# Mutating a nanobody against a COQ10 START domain protein

The surface this nanobody covers combines a patch of aromatic and aliphatic side chains, contributed by strands and loops, with a helix rich in acidic and polar residues. Several lysines and arginines lie nearby. It belongs to a coenzyme Q-binding protein COQ10 START domain-containing protein from Hyphomicrobiales.

Target sequence: MNAPATVAFERSHDIVINAPAKAVFDYVTNPQSWPEWLAASHHIDSENRPLDTGELFHEKWHIRSGEVSLNWIVRACVSPKLWIVQAETDFIGPIVVQYTCEDVAGGTKFTRTLRNPARKKPPTDEQIANMDAEAAVGLANIKANVEKRAR

Starting nanobody: AVQLQASGGGFVQPGGSLRLSCAASGFTVGSYIMNWFRQAPGKEREFVSEISSRSGKTYYADSVKGRFTISRDNSKNTVYLQMNSLRAEDTATYYCAKEDTEGRAELGTLYWGQGTQVTVSS

Co-folded model of the target and the binder:
């Protein structure tokens, strides 16, 4: 019996933030920041600091049908350049999120990459458009929050 | 409250047809991505079909393509799955699902309705 094939999916978004890489990195890798820029995130069970490789944290958010819970593990951390976290889901399999920070003119280029390494079908065009719209808002919120605090 | 009621299952012989219905309340089906999934005993729940919100584009698992058709009737707030040329391997509980992102589309979270049993047997 052959199992259905899986596909890998990846989507990246970036923004230039007028702040040092360390300031950006420490903000986004502290999971307590996530409710400030991820619209649906309502509760984070984490230490209030940037997390390092092997550390775990728990996230809940409310949807119209109840609560959704995610358990995250930090897979890699090379401060202030690279951070990778992973969670498991029922339908789309592992979710892997990668943050990178690069020094550029005007500050730091922050890139957030979403990966689904073992998805049973690719996202539809509509799902991708929804991801892009939500990412734009989230990145703008990160920029505003980090720049305000760096003054 | 969001509710999804799947119905129309039953016993059918191989080669036969069934039409499943998914009546929705608490939201407008045309505003959300809607799905059908199925689960046979002892197996993982698997994707069957999807209809996009505005455009009405449809997507099918390879195992059902050409035999199943997803559609919707916005006036009845209902999604349908027309199943033709049914085979024994189509025997499963069929579930209707609504995409429920709430600002977190990257997670692909689905709200599941009750299932309806389809049994294909001679």
């Amino acid at each position: 019996m052959n199992a259905p094939a899986t596909v890998a999916f990846e989507r990246s978004h970036d923004i230039v933030i007028n702040a040092p890489a360390k300031a950006v990195f420490d903000y986004v890798t502290n999971p307590q920041s996530w409710p400030e820029w991820l619209a649906a995130s309502h509760h984070i069970d984490s230490e209030n600091r940037p997390l390092d490789t092997g550390e775990l944290f728990h996230e809940k958010w409310h949807i119209r049908s109840g609560e959704v819970s995610l358990n995250w593990i930090v897979r890699a951390c090379v401060s202030p350049k690279l951070w990778i976290v992973q969670a498991e889901t029922d339908f789309i399999g592992p979710i892997v999120v990668q943050y990178t920070c690069e020094d550029v003119a005007g500050g730091t280029k922050f890139t957030r990459t979403l990966r689904n390494p073992a998805r049973k079908k690719p996202p539809t065009d509509e799902q991708i458009a929804n991801m892009d719209a939500e990412a734009a808002v989230g990145l703008a919120n990160i920029k505003a929050n980090v720049e305000k605090r760096a003054r | 409250a969001v509710q999804l009621q799947a119905s129309g299952g039953g016993f059918v012989q191989p080669g036969g047809s069934l039409r499943l219905s998914c009546a929705a309340s608490g939201f407008t089906v045309g505003s959300y991505i809607m799905n059908w999934f199925r689960q046979a005993p002892g197996k993982e729940r698997e994707f069957v079909s999807e209809i996009s919100s505005r455009s009405g584009k449809t997507y099918y698992a390879d195992s059902v393509k050409g035999r199943f058709t997803i559609s919707r009737d916005n006036s009845k707030n209902t999604v349908y799955l027309q199943m033709n040329s049914l085979r024994a391997e189509d025997t499963a509980t069929y579930y209707c699902a609504k995409e429920d992102t709430e600002g977190r589309a990257e997670l692909g979270t689905l709200y599941w309705g009750q299932g309806t049993q389809v049994t294909v047997s001679s």

Residues are numbered sequentially along each chain, without an antibody numbering scheme. All structures and changes in binding described here are computed from a model, not measured.

At the start, the binder's CDR3 spans the target's hydrophobic patch, including Trp61 and Leu70, while CDR1 and CDR2 meet the helix around target Glu126. Each design adds one mutation to the template, meaning the best design so far, and is compared with it.

## Design 1: E102H

Glu102 in the binder's CDR3 lies against target Ile63 and Arg64, forming a salt bridge with the arginine and a hydrogen bond to its backbone. With histidine here, predicted binding is reduced. The model cannot place this variant reliably, but losing the charge pair is a likely cause.

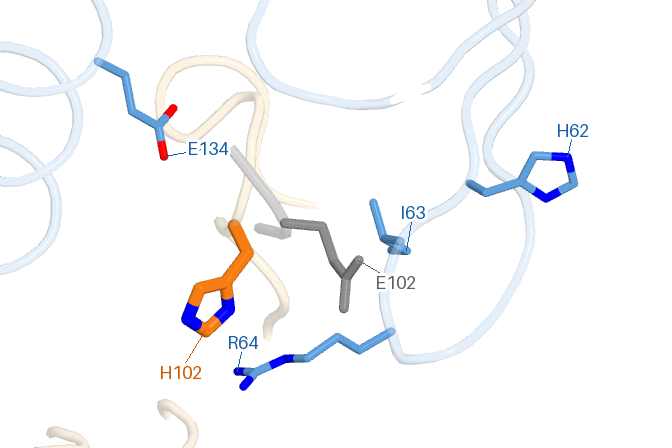
E102H is shown with the old side chain in gray, the new one in orange, and target residues including Ile63 and Arg64 in blue. In every panel, a dashed line is a polar contact in that particular model; the text goes by what most predictions agree on, which may be fewer bonds.

## Design 2: R104H

Binder Arg104, also in CDR3, pairs with target Glu59, rests on Trp61 and hydrogen-bonds through its backbone to Glu134. The histidine design ranks lower, and its contacts are uncertain. Shorter and mostly neutral, histidine probably cannot maintain the salt bridge.

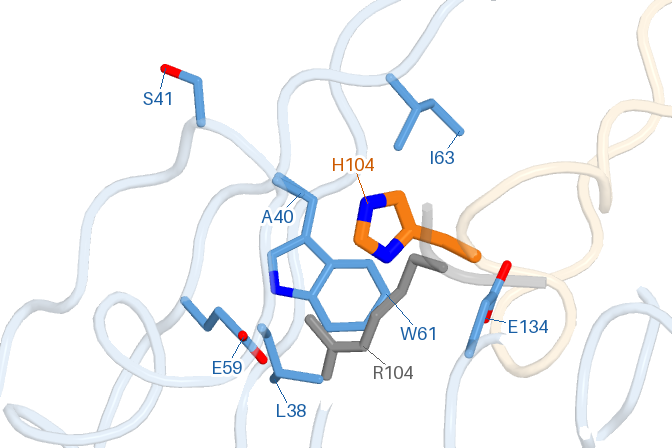
R104H is shown with target Glu59, Trp61 and Glu134.

## Design 3: Y32R

In CDR1, Tyr32 touches target Arg64 and forms a hydrogen bond with it. Arginine leaves predicted binding essentially unchanged, and the template stays as it is.

The new side chain puts a positive charge near target Arg64, and elsewhere binder Leu110 loses contact with target Phe91. Both changes look unfavorable, so the contacts do not explain the neutral result.

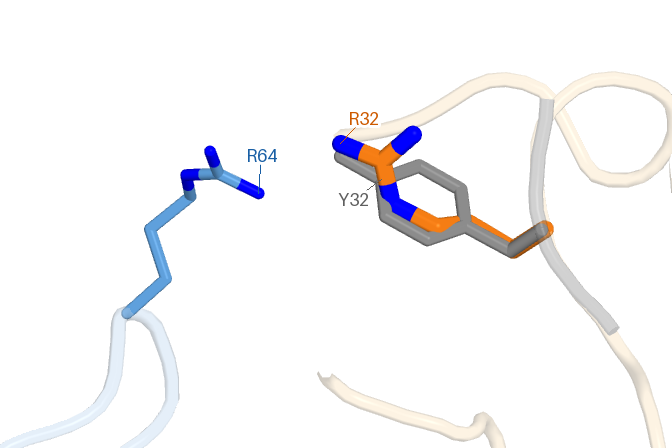
Y32R is shown beside target Arg64.

## Design 4: G103H

Gly103 in CDR3 only grazes target Ala39, Ala40 and Glu134. Introducing histidine is predicted to destabilize the complex. No dependable structure emerges, though a rigid, polar ring may simply fit the neighboring space poorly.

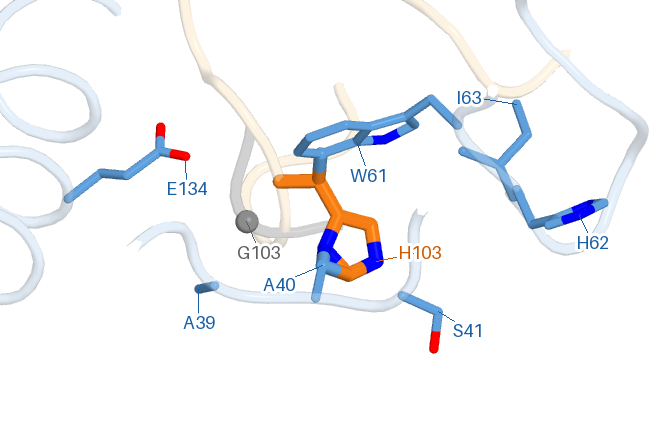
G103H is shown among target Ala39, Ala40, Trp61 and Glu134.

## Design 5: A105M

The binder's Ala105, in CDR3, sits against Asn130 and Met131 of the target helix, with its backbone hydrogen-bonded to target Glu134. Predicted binding is weaker with methionine. The resulting geometry is unclear; a long side chain could push the loop off the helix and strain that bond.

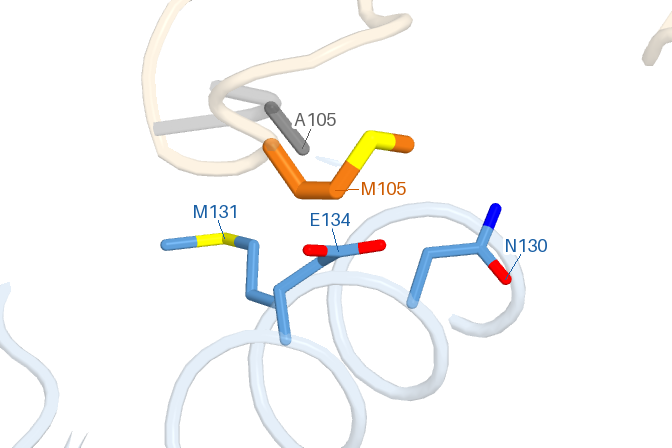
A105M is shown with target Asn130, Met131 and Glu134.

## Design 6: L107E

Leu107 of CDR3 nestles among target Trp61, Leu70 and Ile95. Replacing it with glutamate is predicted to impair binding. The model settles on no convincing arrangement, but moving a carboxylate from water into such nonpolar surroundings is generally costly.

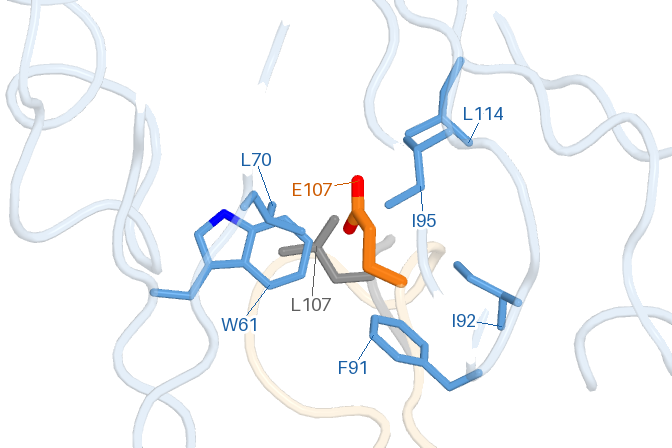
L107E is shown among target Trp61, Leu70 and Ile95.

## Design 7: S52H

Ser52 in CDR2 makes only glancing contact with target Glu126, near the start of the helix. The design with histidine ranks lower. Its position on the target is unresolved, and one possibility is that the ring is awkward to accommodate against the helix end.

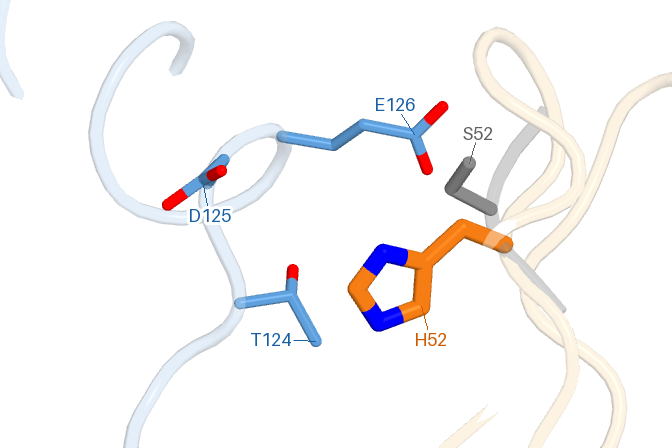
S52H is shown beside target Thr124, Asp125 and Glu126.

## Design 8: S53R

The next CDR2 residue, Ser53, hydrogen-bonds to target Glu126 through both backbone and side chain. With arginine, predicted binding is reduced, and the new contacts cannot be assigned. Although a positive charge seems suited to an acidic helix, arginine probably cannot reproduce serine's short-range bonding.

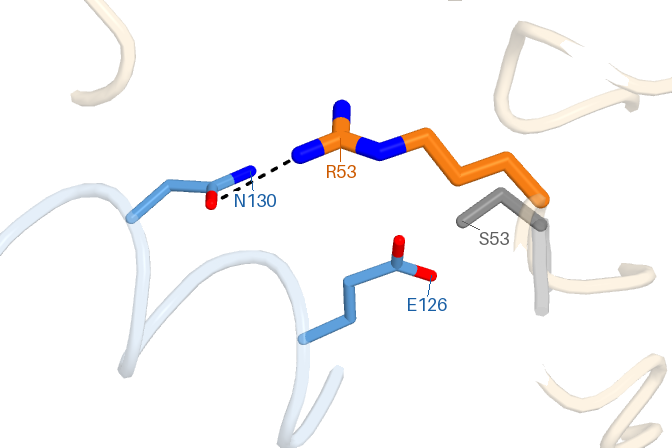
S53R is shown with target Glu126 and Asn130.

## Design 9: E106Q

Binder Glu106, in CDR3, forms a salt bridge with target Arg112 and leans on Leu114. Glutamine is predicted to destabilize the complex. There is no trustworthy structure to inspect, but because glutamine keeps nearly the same shape, the missing charge is the likeliest explanation.

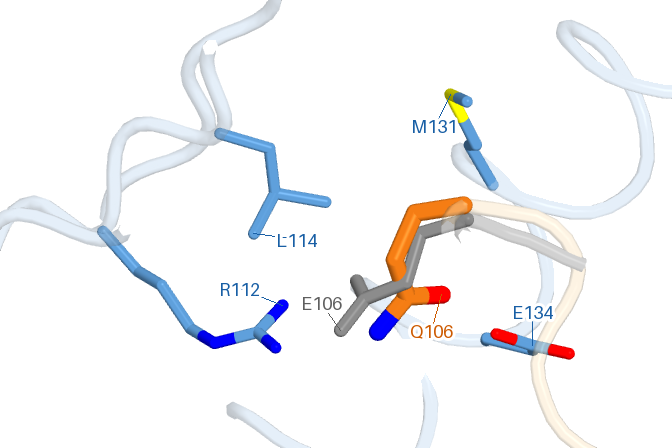
E106Q is shown with target Arg112 and Leu114.

## Design 10: L107Y

This mutation puts tyrosine in place of binder Leu107, which contacts target Trp61, Leu70 and Ile95. Predicted binding is weaker, and the placement of the nanobody is uncertain. A larger, flat ring tipped with a hydroxyl may not match a site that accommodates branched leucine.

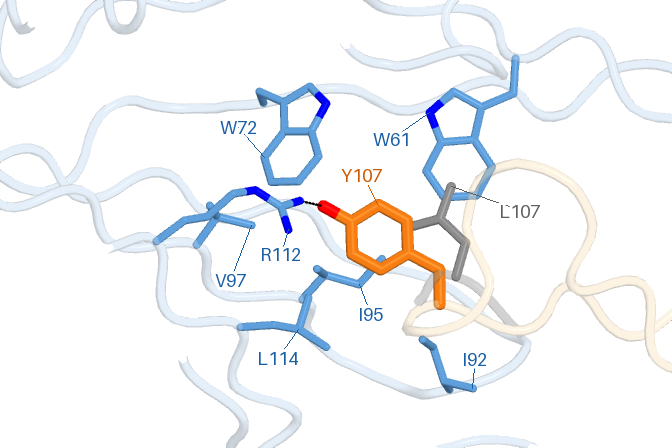
L107Y is shown among target Trp61, Trp72, Ile92 and Ile95.

## Design 11: E102D

Aspartate shortens binder Glu102, the salt-bridge partner of target Arg64 and a neighbor of Ile63, by one methylene group. This design ranks lower and yields no reliable geometry. Taken with E102H, it suggests that negative charge alone is insufficient and that glutamate's reach also matters.

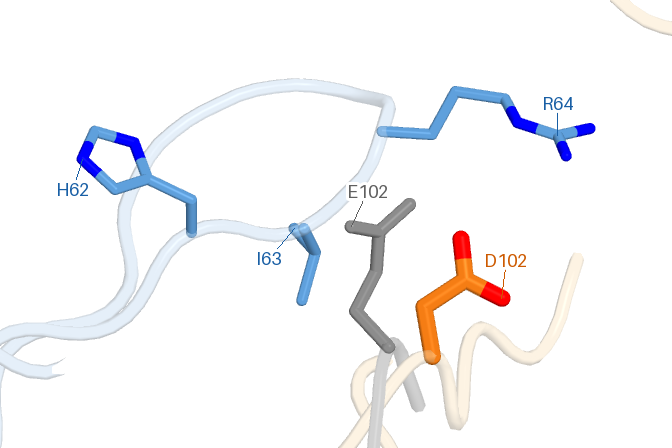
E102D is shown beside target His62, Ile63 and Arg64.

## Design 12: S52E

Glutamate replaces binder Ser52, which just brushes target Glu126. Predicted binding is greatly improved, and S52E becomes part of the template.

Glu52 lies against target Thr124 and Glu126, hydrogen-bonding to Thr124 and to the backbones of Asp125 and Glu126. Elsewhere, binder Glu50 gains a hydrogen bond to target Gln127, and binder Arg54 settles against target Glu126.

The first turn of a helix has free backbone NH groups, and the carboxylate probably caps them, a role histidine would fill poorly. This benefit appears to outweigh the nearby like charge of target Glu126. Judging a surface by its side-chain charges alone would miss such a site.

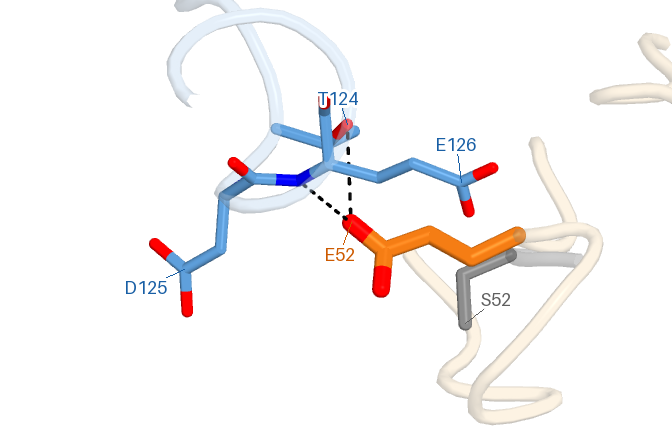
S52E is shown with target Thr124, Asp125 and Glu126.

## Design 13: G103V

In the template carrying S52E, binder Gly103 has only a faint contact with target Glu134. Valine is predicted to improve binding, so the template now carries both S52E and G103V.

Val103 fits against target Trp61 and Val68, and binder Glu106 gains contact with target Met131. Binder Asp100, however, loses its contact with target Ile63 and its hydrogen bonds to Ser65. Covering hydrophobic surface with a compact, nonpolar side chain plausibly repays that loss. Histidine, tried on the earlier template, is both larger and more polar.

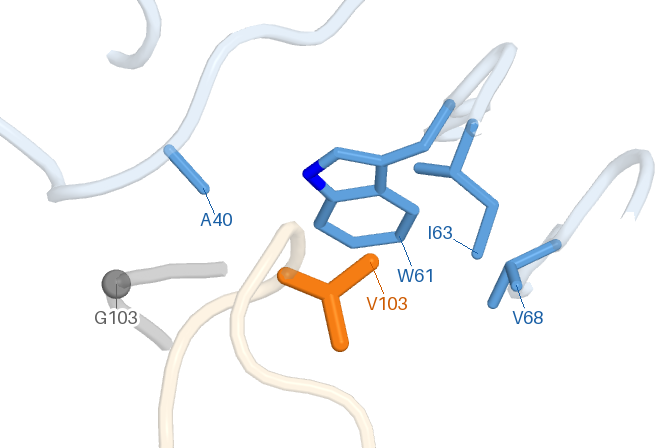
G103V is shown with target Trp61, Ile63 and Val68, with the old binder laid onto the new pose.

## Design 14: I33T

Ile33 in CDR1 rests against Glu126 and Gln127 of the target helix. With threonine, predicted binding is much weaker.

Thr33 scarcely reaches either residue. Binder Arg54 also loses its backbone hydrogen bond to target Glu126, and binder Val103 separates from target Val68. Even polar side chains offer carbon atoms to lean on, and isoleucine's bulk probably helps seat the neighboring loops.

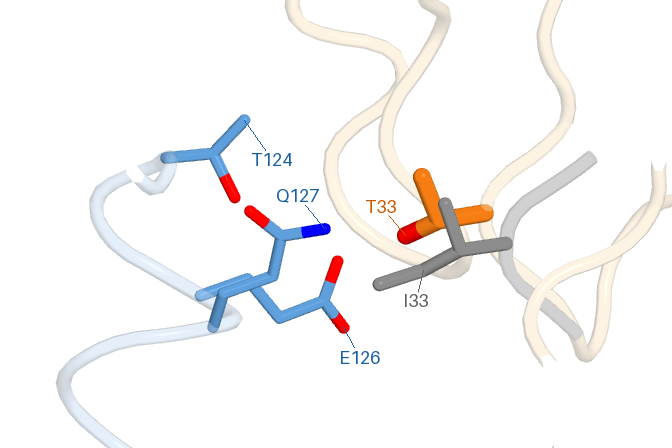
I33T is shown beside target Thr124, Glu126 and Gln127.

## Design 15: L110E

Near the end of CDR3, Leu110 contacts target Phe91. The glutamate design ranks far lower.

Glu110 still touches the ring. Binder Tyr59 gains a hydrogen bond to the backbone of target Asp125, but binder Glu50 loses its bond to target Gln127, and binder Glu106 its contact with target Met131. The likely problem is a charge held against a nonpolar surface: a contact can persist while its chemistry turns unfavorable.

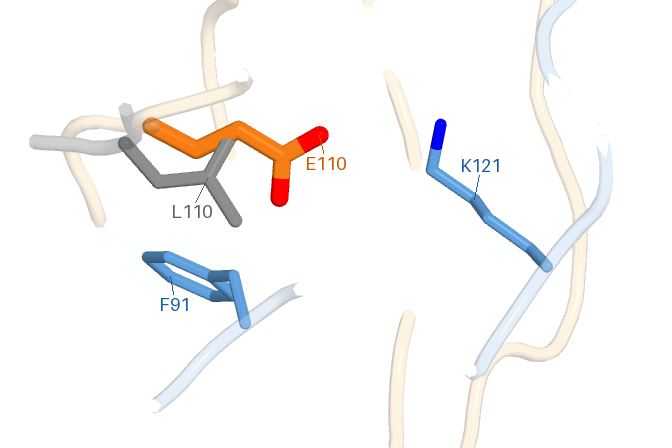
L110E is shown with target Phe91 and Lys121.

## Design 16: L107M

In the current template, binder Leu107 touches target Trp61 and Leu70. Methionine is predicted to destabilize the complex severely, and its contacts cannot be read with confidence. Since glutamate, tyrosine and now a flexible hydrophobic residue all fall short, the site seems to favor leucine's particular shape.

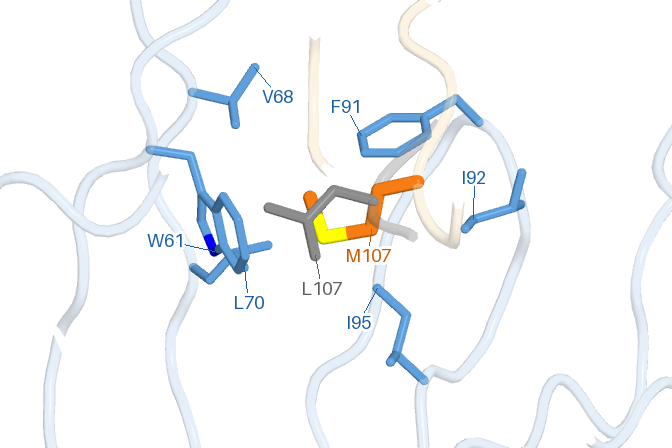
L107M is shown among target Trp61, Val68, Leu70 and Phe91.

## Design 17: V103W

Tryptophan replaces binder Val103, which lies against target Trp61 and Val68. Predicted binding is sharply reduced. The model offers no firm placement, but the indole is probably too large. Across the residues tried here, glycine appears to leave space unfilled, valine to fill it, and histidine and tryptophan to crowd it.

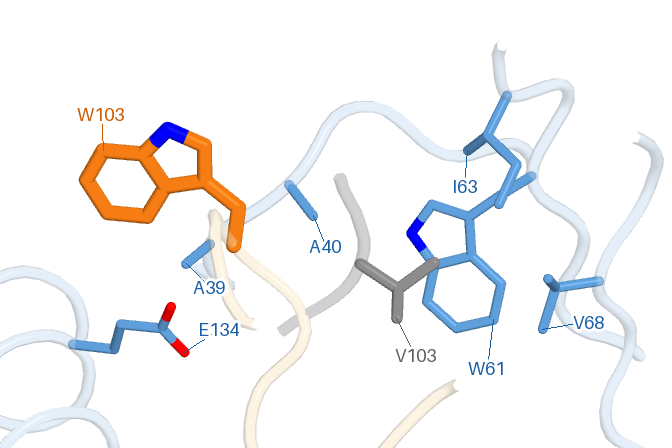
V103W is shown with target Trp61, Ile63 and Val68, with the variant laid onto the earlier design's pose.

## The final design: S52E and G103V

The best design carries S52E and G103V and ranks far higher than the starting nanobody. Its interface is predicted with moderate confidence.

Final nanobody: AVQLQASGGGFVQPGGSLRLSCAASGFTVGSYIMNWFRQAPGKEREFVSEIESRSGKTYYADSVKGRFTISRDNSKNTVYLQMNSLRAEDTATYYCAKEDTEVRAELGTLYWGQGTQVTVSS

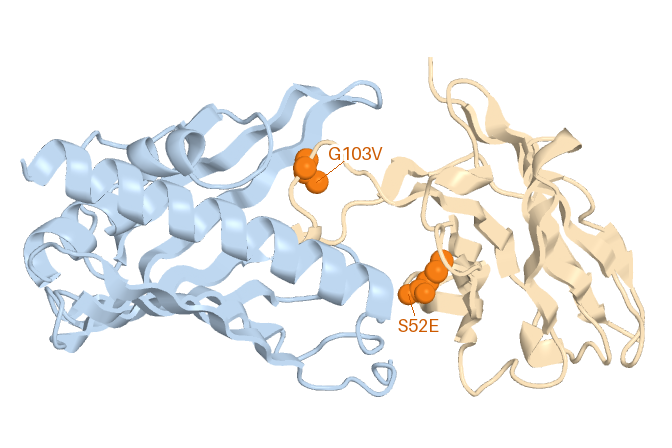
The whole final complex is shown with the target in pale blue, the binder in pale orange, and the S52E and G103V side chains as orange spheres.

## What this target wants from a binder

On the hydrophobic patch, the predictions favor branched, nonpolar side chains: valine at binder position 103 against target Trp61 and Val68, leucine at 107 against target Trp61 and Leu70, and leucine at 110 against target Phe91. Around these, they favor keeping the salt bridges from binder Glu102, Arg104 and Glu106 to target Arg64, Glu59 and Arg112, respectively.

Along the helix, they favor glutamate at binder position 52 to accept backbone hydrogen bonds, isoleucine at 33 for bulk, and the small Ser53 and Ala105 for close approach. Binder framework residues also contact target Phe91, Lys120 and Lys121, although no mutation tests their contribution.

The predictions argue against large rings at binder positions 52, 103 and 107, long side chains at 53 and 105, and carboxylates in place of the two leucines. Even conservative swaps such as E102D, E106Q and L107M are predicted to impair binding, so length, charge and branching each deserve attention on this surface.